A lone lysine, reaching in from a helix, stands out in a binding site otherwise built from strands and loops. The site belongs to holo-[acyl-carrier-protein] synthase from Pelagibacter ubique, and the binder is a helical minibinder of 81 residues. Every structure and binding effect described here is a computed prediction, and none is measured.

Target sequence: MKILGIGVDIVENIRIHKSLKNVNFIKRVFSSSEILLAKKITNKKSFYSKRFAAKEAFSKAIGTGFRENLNFKDITVINDKLGKPSFVVTDKIKKIVKKRFKISSFNFFLSISDEKKYSVAYVILQKK

Starting binder: MSEPEKFLAQVIAYYKKIHGEPPSDELLEKLEKGKKAAKNFAELAQNLANVLAADVMAQDIKLGPEGAKALFEQLRKGDEQ

The predicted pose of the binder on its target:
Amino acid sequence: MKILGIGVDIVENIRIHKSLKNVNFIKRVFSSSEILLAKKITNKKSFYSKRFAAKEAFSKAIGTGFRENLNFKDITVINDKLGKPSFVVTDKIKKIVKKRFKISSFNFFLSISDEKKYSVAYVILQKK
Amino acid sequence: MSEPEKFLAQVIAYYKKIHGEPPSDELLEKLEKGKKAAKNFAELAQNLANVLAADVMAQDIKLGPEGAKALFEQLRKGDEQ
């Protein structure tokens, strides 16, 4: 099992919280499903800050940053019943990974940790 | 080496590249525990990611504002390579 990339990001929550006042920022950065889910969340600021860190770490793990047709809102974070976060692997994400690494079978592993001031995301991209 | 050992070795190599230093003895011990507790490869990868994220957060809390700023800059520079 080979690691193709690892990404980490740490985000100062207040910077994201300030940006959330701008609806255009929200629409540019978060997917429609994430915005809809946020309506059901009590702590929306934490919800968005964690996802921002996760998307930054994702782009680092792939190694493209937000270039080569990858945008923030192309990356969707979901949670299972127990709250465990993961990425939705869309056809667009599959095409980007295949173009960069010449593989079609892969996994992303995501861990998010947060506290009052900071959010951290660690992402491992692994070839099956 | 076993496949879990090879995978952990790759994680450690990436850690050195990203963080600019090898994992501490305490972090290595936590990574080893996460490896040993895994029942399959997906759990292995997830356990190591969880240990790493928790470690970054723990360092940030211990360092305070000025140390957190330095760690943040270090992680940003690691991306440029």

Each mutant is made from the incumbent, the best design so far, and compared with it. Edits are always to the binder, and they carry forward only when the mutant becomes the incumbent.

Problem: Gln10 in helix 1 hydrogen-bonds to the backbone of target Met1 and Ile3, while Asp79 in helix 4 forms a salt bridge with target Lys60. What follows from Gln10 to Trp with Asp79 to Glu?

Solution: The pair brings a large predicted loss. The complex cannot be modelled reliably, so the new contacts are unknown, and neither edit can be blamed alone.

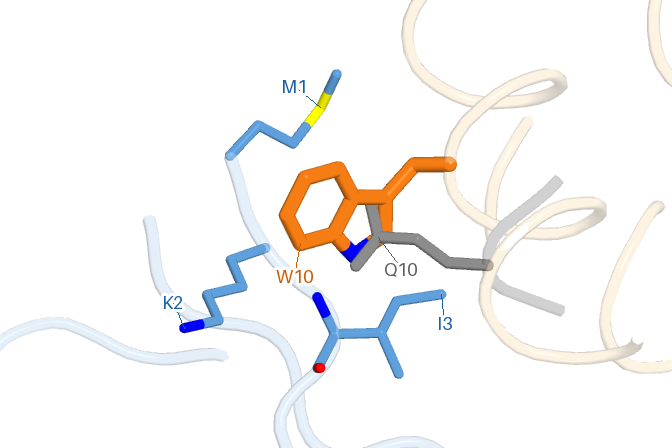
Gln10 to Trp is shown near target Met1, Lys2 and Ile3, with the old side chain gray, the new one orange and target residues blue. Dashes in these pictures mark polar contacts in a single prediction; the discussion ignores those that don't recur across predictions.

Problem: Leu75 in helix 4 rests against target Val8 and Ile10. How does Leu75 to Asp fare?

Solution: Predicted binding is about the same. Asp75 leaves Ile10 and forms a salt bridge with target Lys60, while binder Asp79 loses its own, so one ion pair may simply replace another.

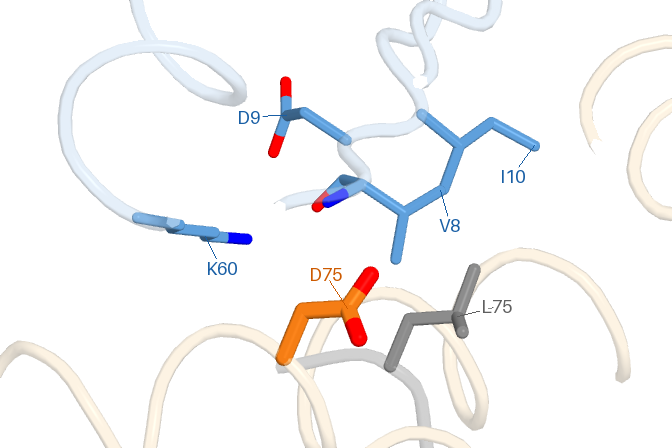
Leu75 to Asp appears with target Val8, Ile10 and Lys60.

Problem: Phe41 in helix 3 touches target Met1 and Gln126. What does Phe41 to Ser do?

Solution: It gives a predicted gain, and this mutant becomes the incumbent. Ser41 touches only Met1, while binder Phe7 now reaches target Met1 and Gln126. Removing one ring may give the other room to settle.

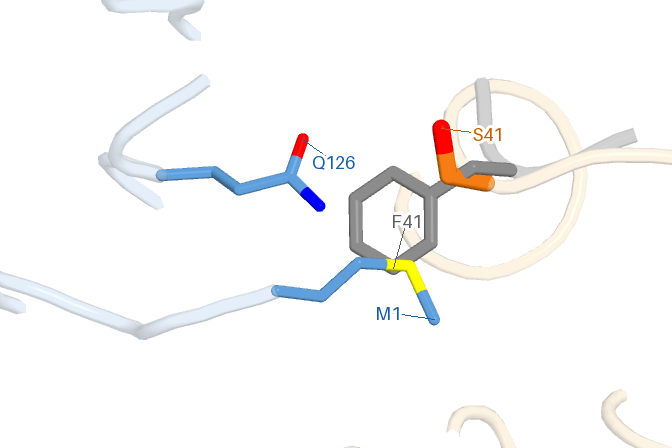
Phe41 to Ser is drawn beside target Met1 and Gln126.

Problem: Asp60 in helix 3 lies against target Ile10 and Tyr118, near the like charge of target Glu115. Leu71 in helix 4 has no lasting target contact. What comes of Asp60 to Val with Leu71 to Phe?

Solution: A slight predicted gain carries both edits forward. Val60 keeps the packing without the charge, and Phe71 makes no steady contact in this model. Relief of repulsion is plausible, though the edits are not tested separately.

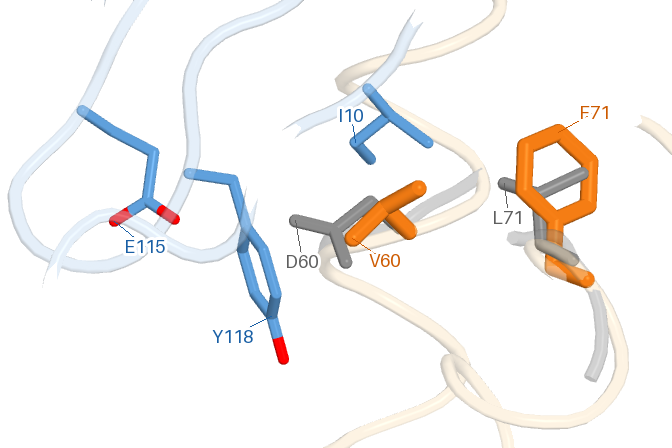
Asp60 to Val and Leu71 to Phe appear with target Ile10, Glu115 and Tyr118.

Problem: Gln46 in helix 3 touches target Lys84 and hydrogen-bonds to the backbone of target Leu110. What happens with Gln46 to Trp?

Solution: The prediction hardly moves. The ring covers target Lys84, Pro85, Leu110 and Ser111, but the hydrogen bond goes, perhaps cancelling the extra packing.

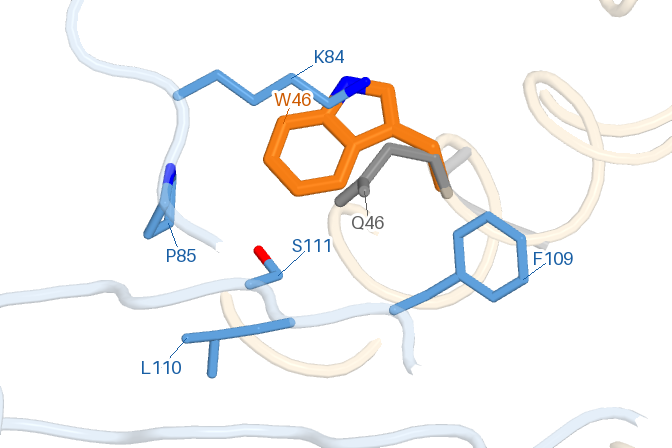
Gln46 to Trp is shown with target Lys84, Pro85, Leu110 and Ser111.

Problem: Gln10 bonds to the backbone of target Met1 and Ile3, and Ile61 in helix 3 grazes target Glu115. What is the effect of Gln10 to Glu with Ile61 to Gly?

Solution: Neither gain nor loss is predicted. Glu10 keeps the bond and packing at Ile3 but releases Met1, and Gly61 loses touch with the target. The surrendered contacts seem to matter little.

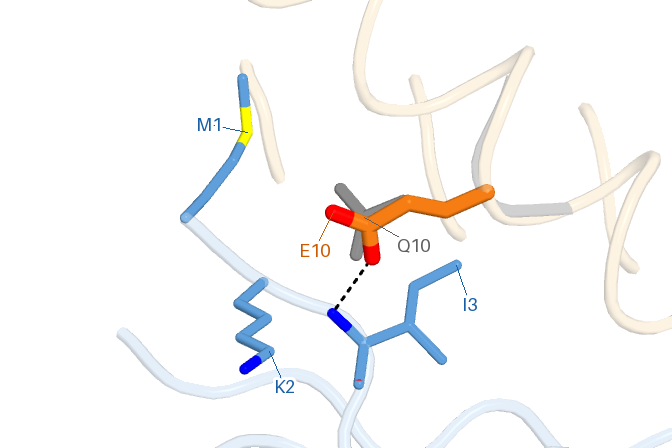
Gln10 to Glu appears beside target Met1, Lys2 and Ile3.

Problem: Gly64 sits in a loop with no regular target partner. What does Gly64 to Trp change?

Solution: Very little changes in predicted binding. Trp64 reaches target Tyr118, but a contact at the rim may bury too little surface to count.

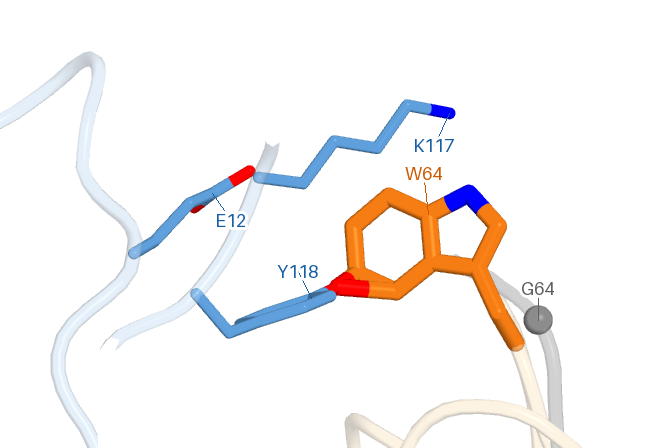
Gly64 to Trp is drawn with target Glu12, Lys117 and Tyr118.

Problem: Val11 in helix 1 only brushes target Ile3 and Ile6. How does Val11 to Leu compare?

Solution: The mutant is predicted to match the incumbent. The longer side chain settles on Ile6, apparently a minor addition where binder Tyr14 and Ile18 already pack.

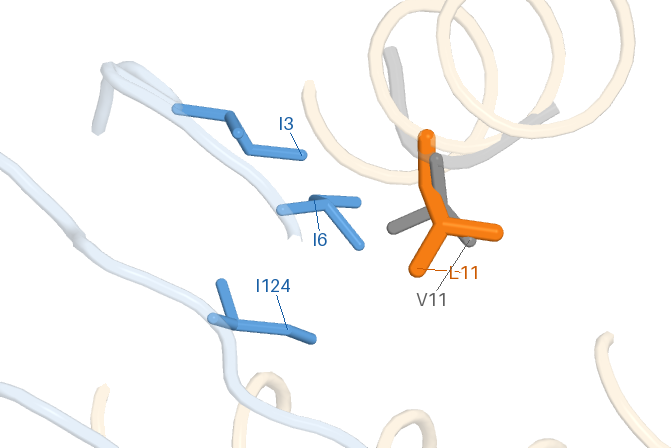
Val11 to Leu is shown near target Ile3, Ile6 and Ile124.

Problem: Ala45 in helix 3 meets target Phe109. What results from Ala45 to Trp?

Solution: Computed binding stays level. Trp45 adds target Lys2, Ile3, Ile124 and Gln126, while binder Phe7 loses target Met1 and Ile3. The rings may compete for one patch.

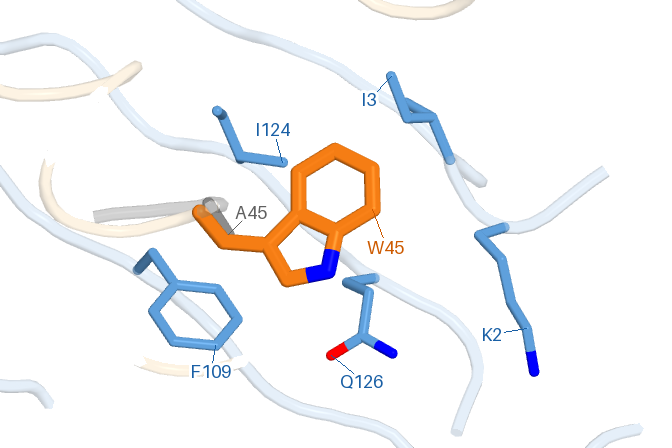
Ala45 to Trp appears with target Lys2, Ile3, Phe109, Ile124 and Gln126.

Problem: Phe7 in helix 1 lies against target Met1, Ile3 and Gln126. What about Phe7 to Met?

Solution: No clear change is predicted. Met7 retains only Ile3, but binder Ser41 gains a hydrogen bond to target Gln126, which may compensate.

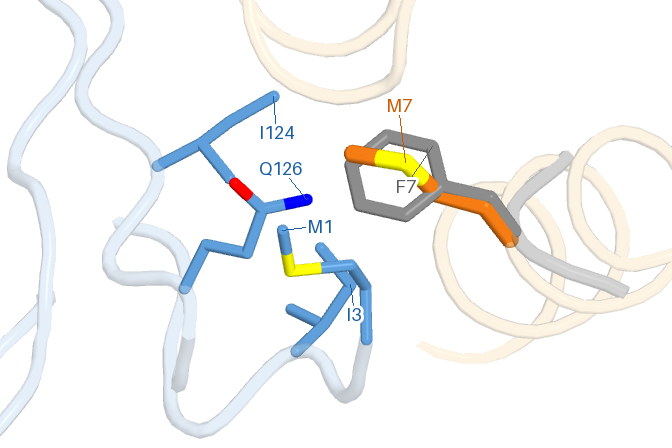
Phe7 to Met is drawn near target Met1, Ile3 and Gln126.

Problem: Leu52 in helix 3 leans on target Tyr122. How does Leu52 to Val turn out?

Solution: It is roughly a tie in predicted binding. Val52 still touches the tyrosine, which loses its hydrogen bond with binder His19 and swaps binder Val56 for Ala49 as a neighbor. The packing here seems adaptable.

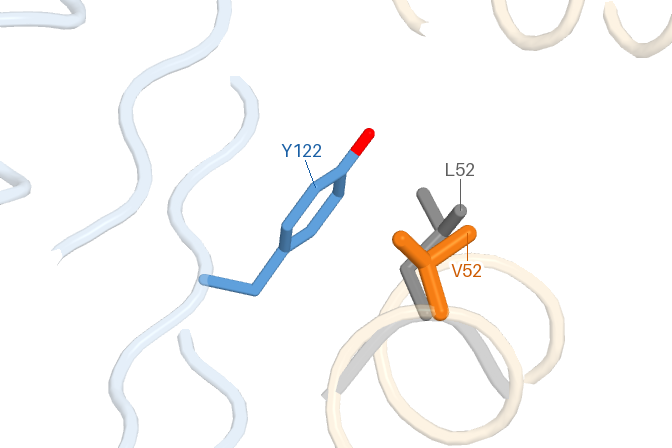
Leu52 to Val is shown beside target Tyr122.

Problem: Val56 in helix 3 contacts target Val120 and Tyr122. What does Val56 to Phe bring?

Solution: Modelled binding holds steady. Phe56 keeps Val120 and trades Tyr122 for target Val8 and Ile10, while binder Leu75 loses Val8. Hydrophobic contact appears merely to be redistributed.

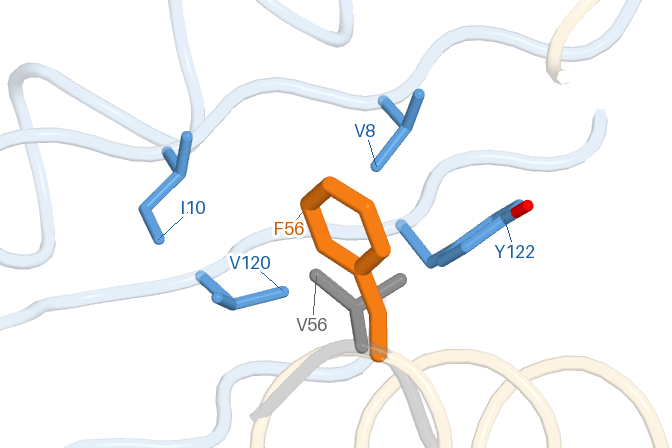
Val56 to Phe appears among target Val8, Ile10, Val120 and Tyr122.

Problem: Gln10 packs against target Ile3 and bonds to the target backbone there and at Met1. What follows from Gln10 to Arg?

Solution: The prediction is essentially unchanged. Arg10 keeps the Met1 bond and Ile3 packing, though binder Tyr14 loses its bond to target Leu4. With Glu also tolerated, charge seems unimportant at this position.

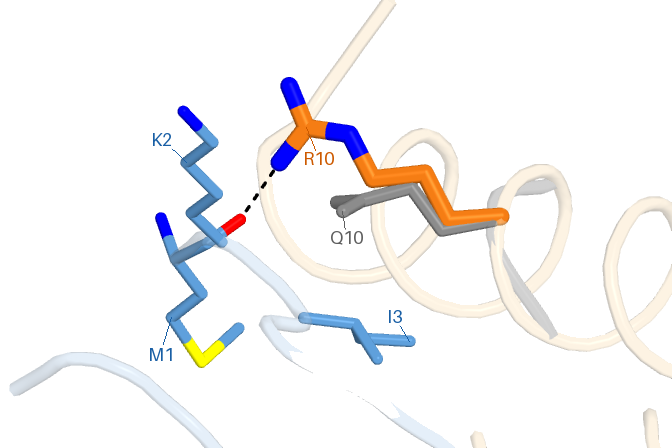
Gln10 to Arg is drawn with target Met1, Lys2 and Ile3.

Problem: Tyr14 in helix 1 covers target Ile3, Gly5 and Ile6 and hydrogen-bonds to the backbone of target Leu4. How does Tyr14 to Trp fare?

Solution: The two designs are predicted to bind about equally. Trp14 replaces the bond with packing along the same stretch, suggesting that either flat ring suits the strand surface left open by glycine.

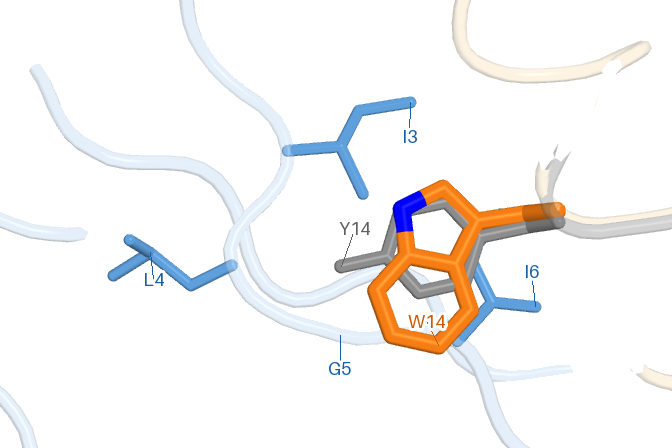
Tyr14 to Trp is shown along target Ile3, Leu4, Gly5 and Ile6.

Problem: Phe7 touches target Met1, Ile3 and Gln126, and Ser41 also meets that methionine. What happens with Phe7 to Leu plus Ser41 to His?

Solution: Together they are neutral in the prediction. Leu7 holds only Ile3, and His41 stays on Met1. As with Met7, a hydrophobic side chain on target Ile3 may be enough.

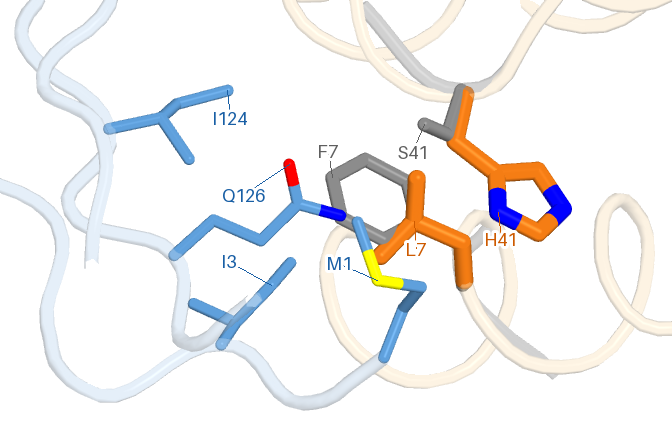
Phe7 to Leu and Ser41 to His appear with target Met1, Ile3 and Gln126.

Problem: Gln10 bonds to the target backbone at Met1 and Ile3, and Gln46 does so at Leu110. What comes of Gln10 to Glu with Gln46 to Met?

Solution: Predicted binding barely shifts. Glu10 retains the Ile3 bond, and Met46 lies against target Lys84, Phe109 and Ser111. Binder Arg76 pairs with target Asp9 but nears the like charge of target Lys60, so the changes may offset one another.

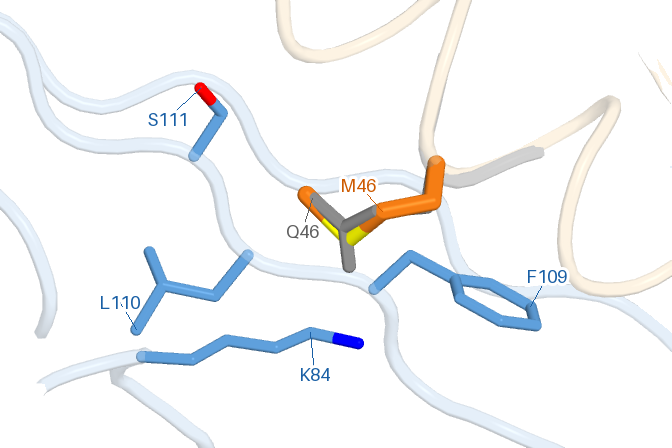
Gln46 to Met is drawn beside target Lys84, Phe109, Leu110 and Ser111.

Problem: Asp79 rests against target Lys60 in a salt bridge. What does Asp79 to Gln do?

Solution: A predicted gain makes this mutant the incumbent. Gln79 still touches Lys60, and now packs against target Val8 and hydrogen-bonds to its backbone. The longer amide can donate a hydrogen bond, as aspartate cannot, and this probably outweighs the lost ion pair.

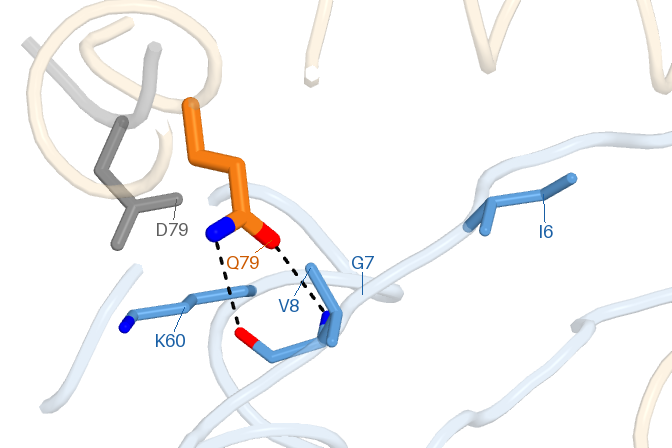
Asp79 to Gln is shown with target Val8 and Lys60.

Problem: Val56 now touches target Ile10, Val120 and Tyr122. How does Val56 to Tyr compare?

Solution: There is no appreciable predicted difference. Tyr56 adds target Val8, but binder Ile18, His19 and Ala49 lose interactions with target Ile6, Tyr122 and Ile124, respectively. The ring may fit at its neighbors' expense.

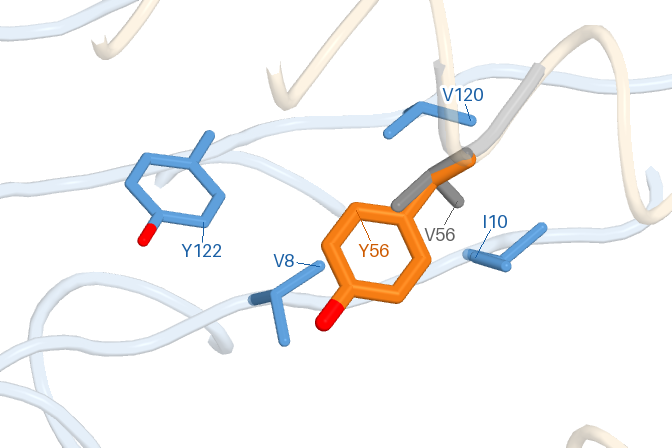
Val56 to Tyr appears among target Val8, Ile10, Val120 and Tyr122.

Problem: Phe72 in helix 4 sits against target Ile10 and Tyr118, while Gln79 engages target Val8 and Lys60. What results from Phe72 to Trp with Gln79 to Tyr?

Solution: The result is a predicted loss. Tyr79 keeps its partners and adds a bond to the backbone of target Ile6, but Trp72 only skims Ile10. Poorer packing at binder position 72 is a possible cause, although neither edit is isolated.

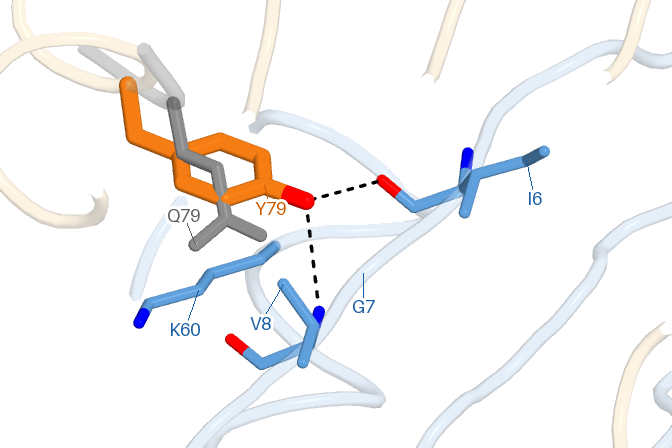
Gln79 to Tyr is drawn with target Ile6, Val8 and Lys60.

The best design overall combines Phe41 to Ser, Asp60 to Val, Leu71 to Phe and Asp79 to Gln. It shows a large predicted gain over the start, and its interface is modelled with confidence.

Final binder: MSEPEKFLAQVIAYYKKIHGEPPSDELLEKLEKGKKAAKNSAELAQNLANVLAADVMAQVIKLGPEGAKAFFEQLRKGQEQ

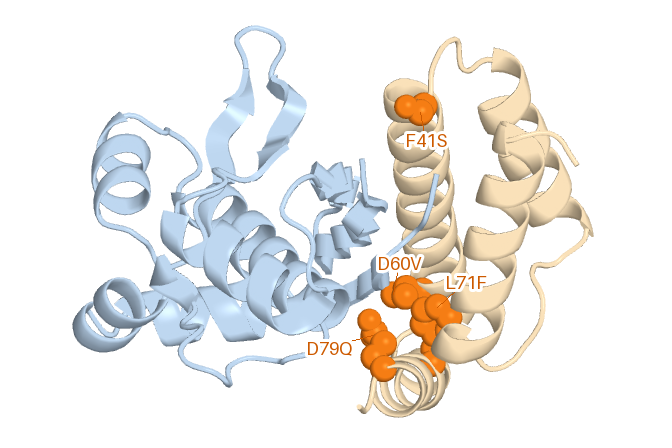
The whole final complex is shown with the target pale blue, the binder pale orange and the side chains that differ from the start as orange spheres.

The predictions favor a binder that lays a mostly hydrophobic face across the target's strands and hydrogen-bonds to their exposed backbone. In binder helix 1, that means a hydrophobic residue at position 7, a long polar one at 10 and an aromatic ring at 14, along target Met1 to Ile6. In helix 3, alanines at 42, 45 and 49 fit against target Phe109 and Ile124, and Asn50 bonds to target Ser111. Binder Leu52, Val56 and Met57 cover the region around target Val120 and Tyr122.

Serine is favored over phenylalanine at binder position 41. Uncharged Val60 is slightly favored near target Glu115 when paired with binder Phe71, which touches target Ile10 in the final model. In helix 4, the models support keeping Phe72 on that same isoleucine and placing glutamine at 79 to reach the backbone of target Val8.

The combinations to avoid, on these predictions, are binder Trp10 with Glu79 and Trp72 with Tyr79. Larger rings at binder positions 45, 46, 56 and 64 reach more of the target without a predicted gain, so each new contact should be weighed against whatever it displaces.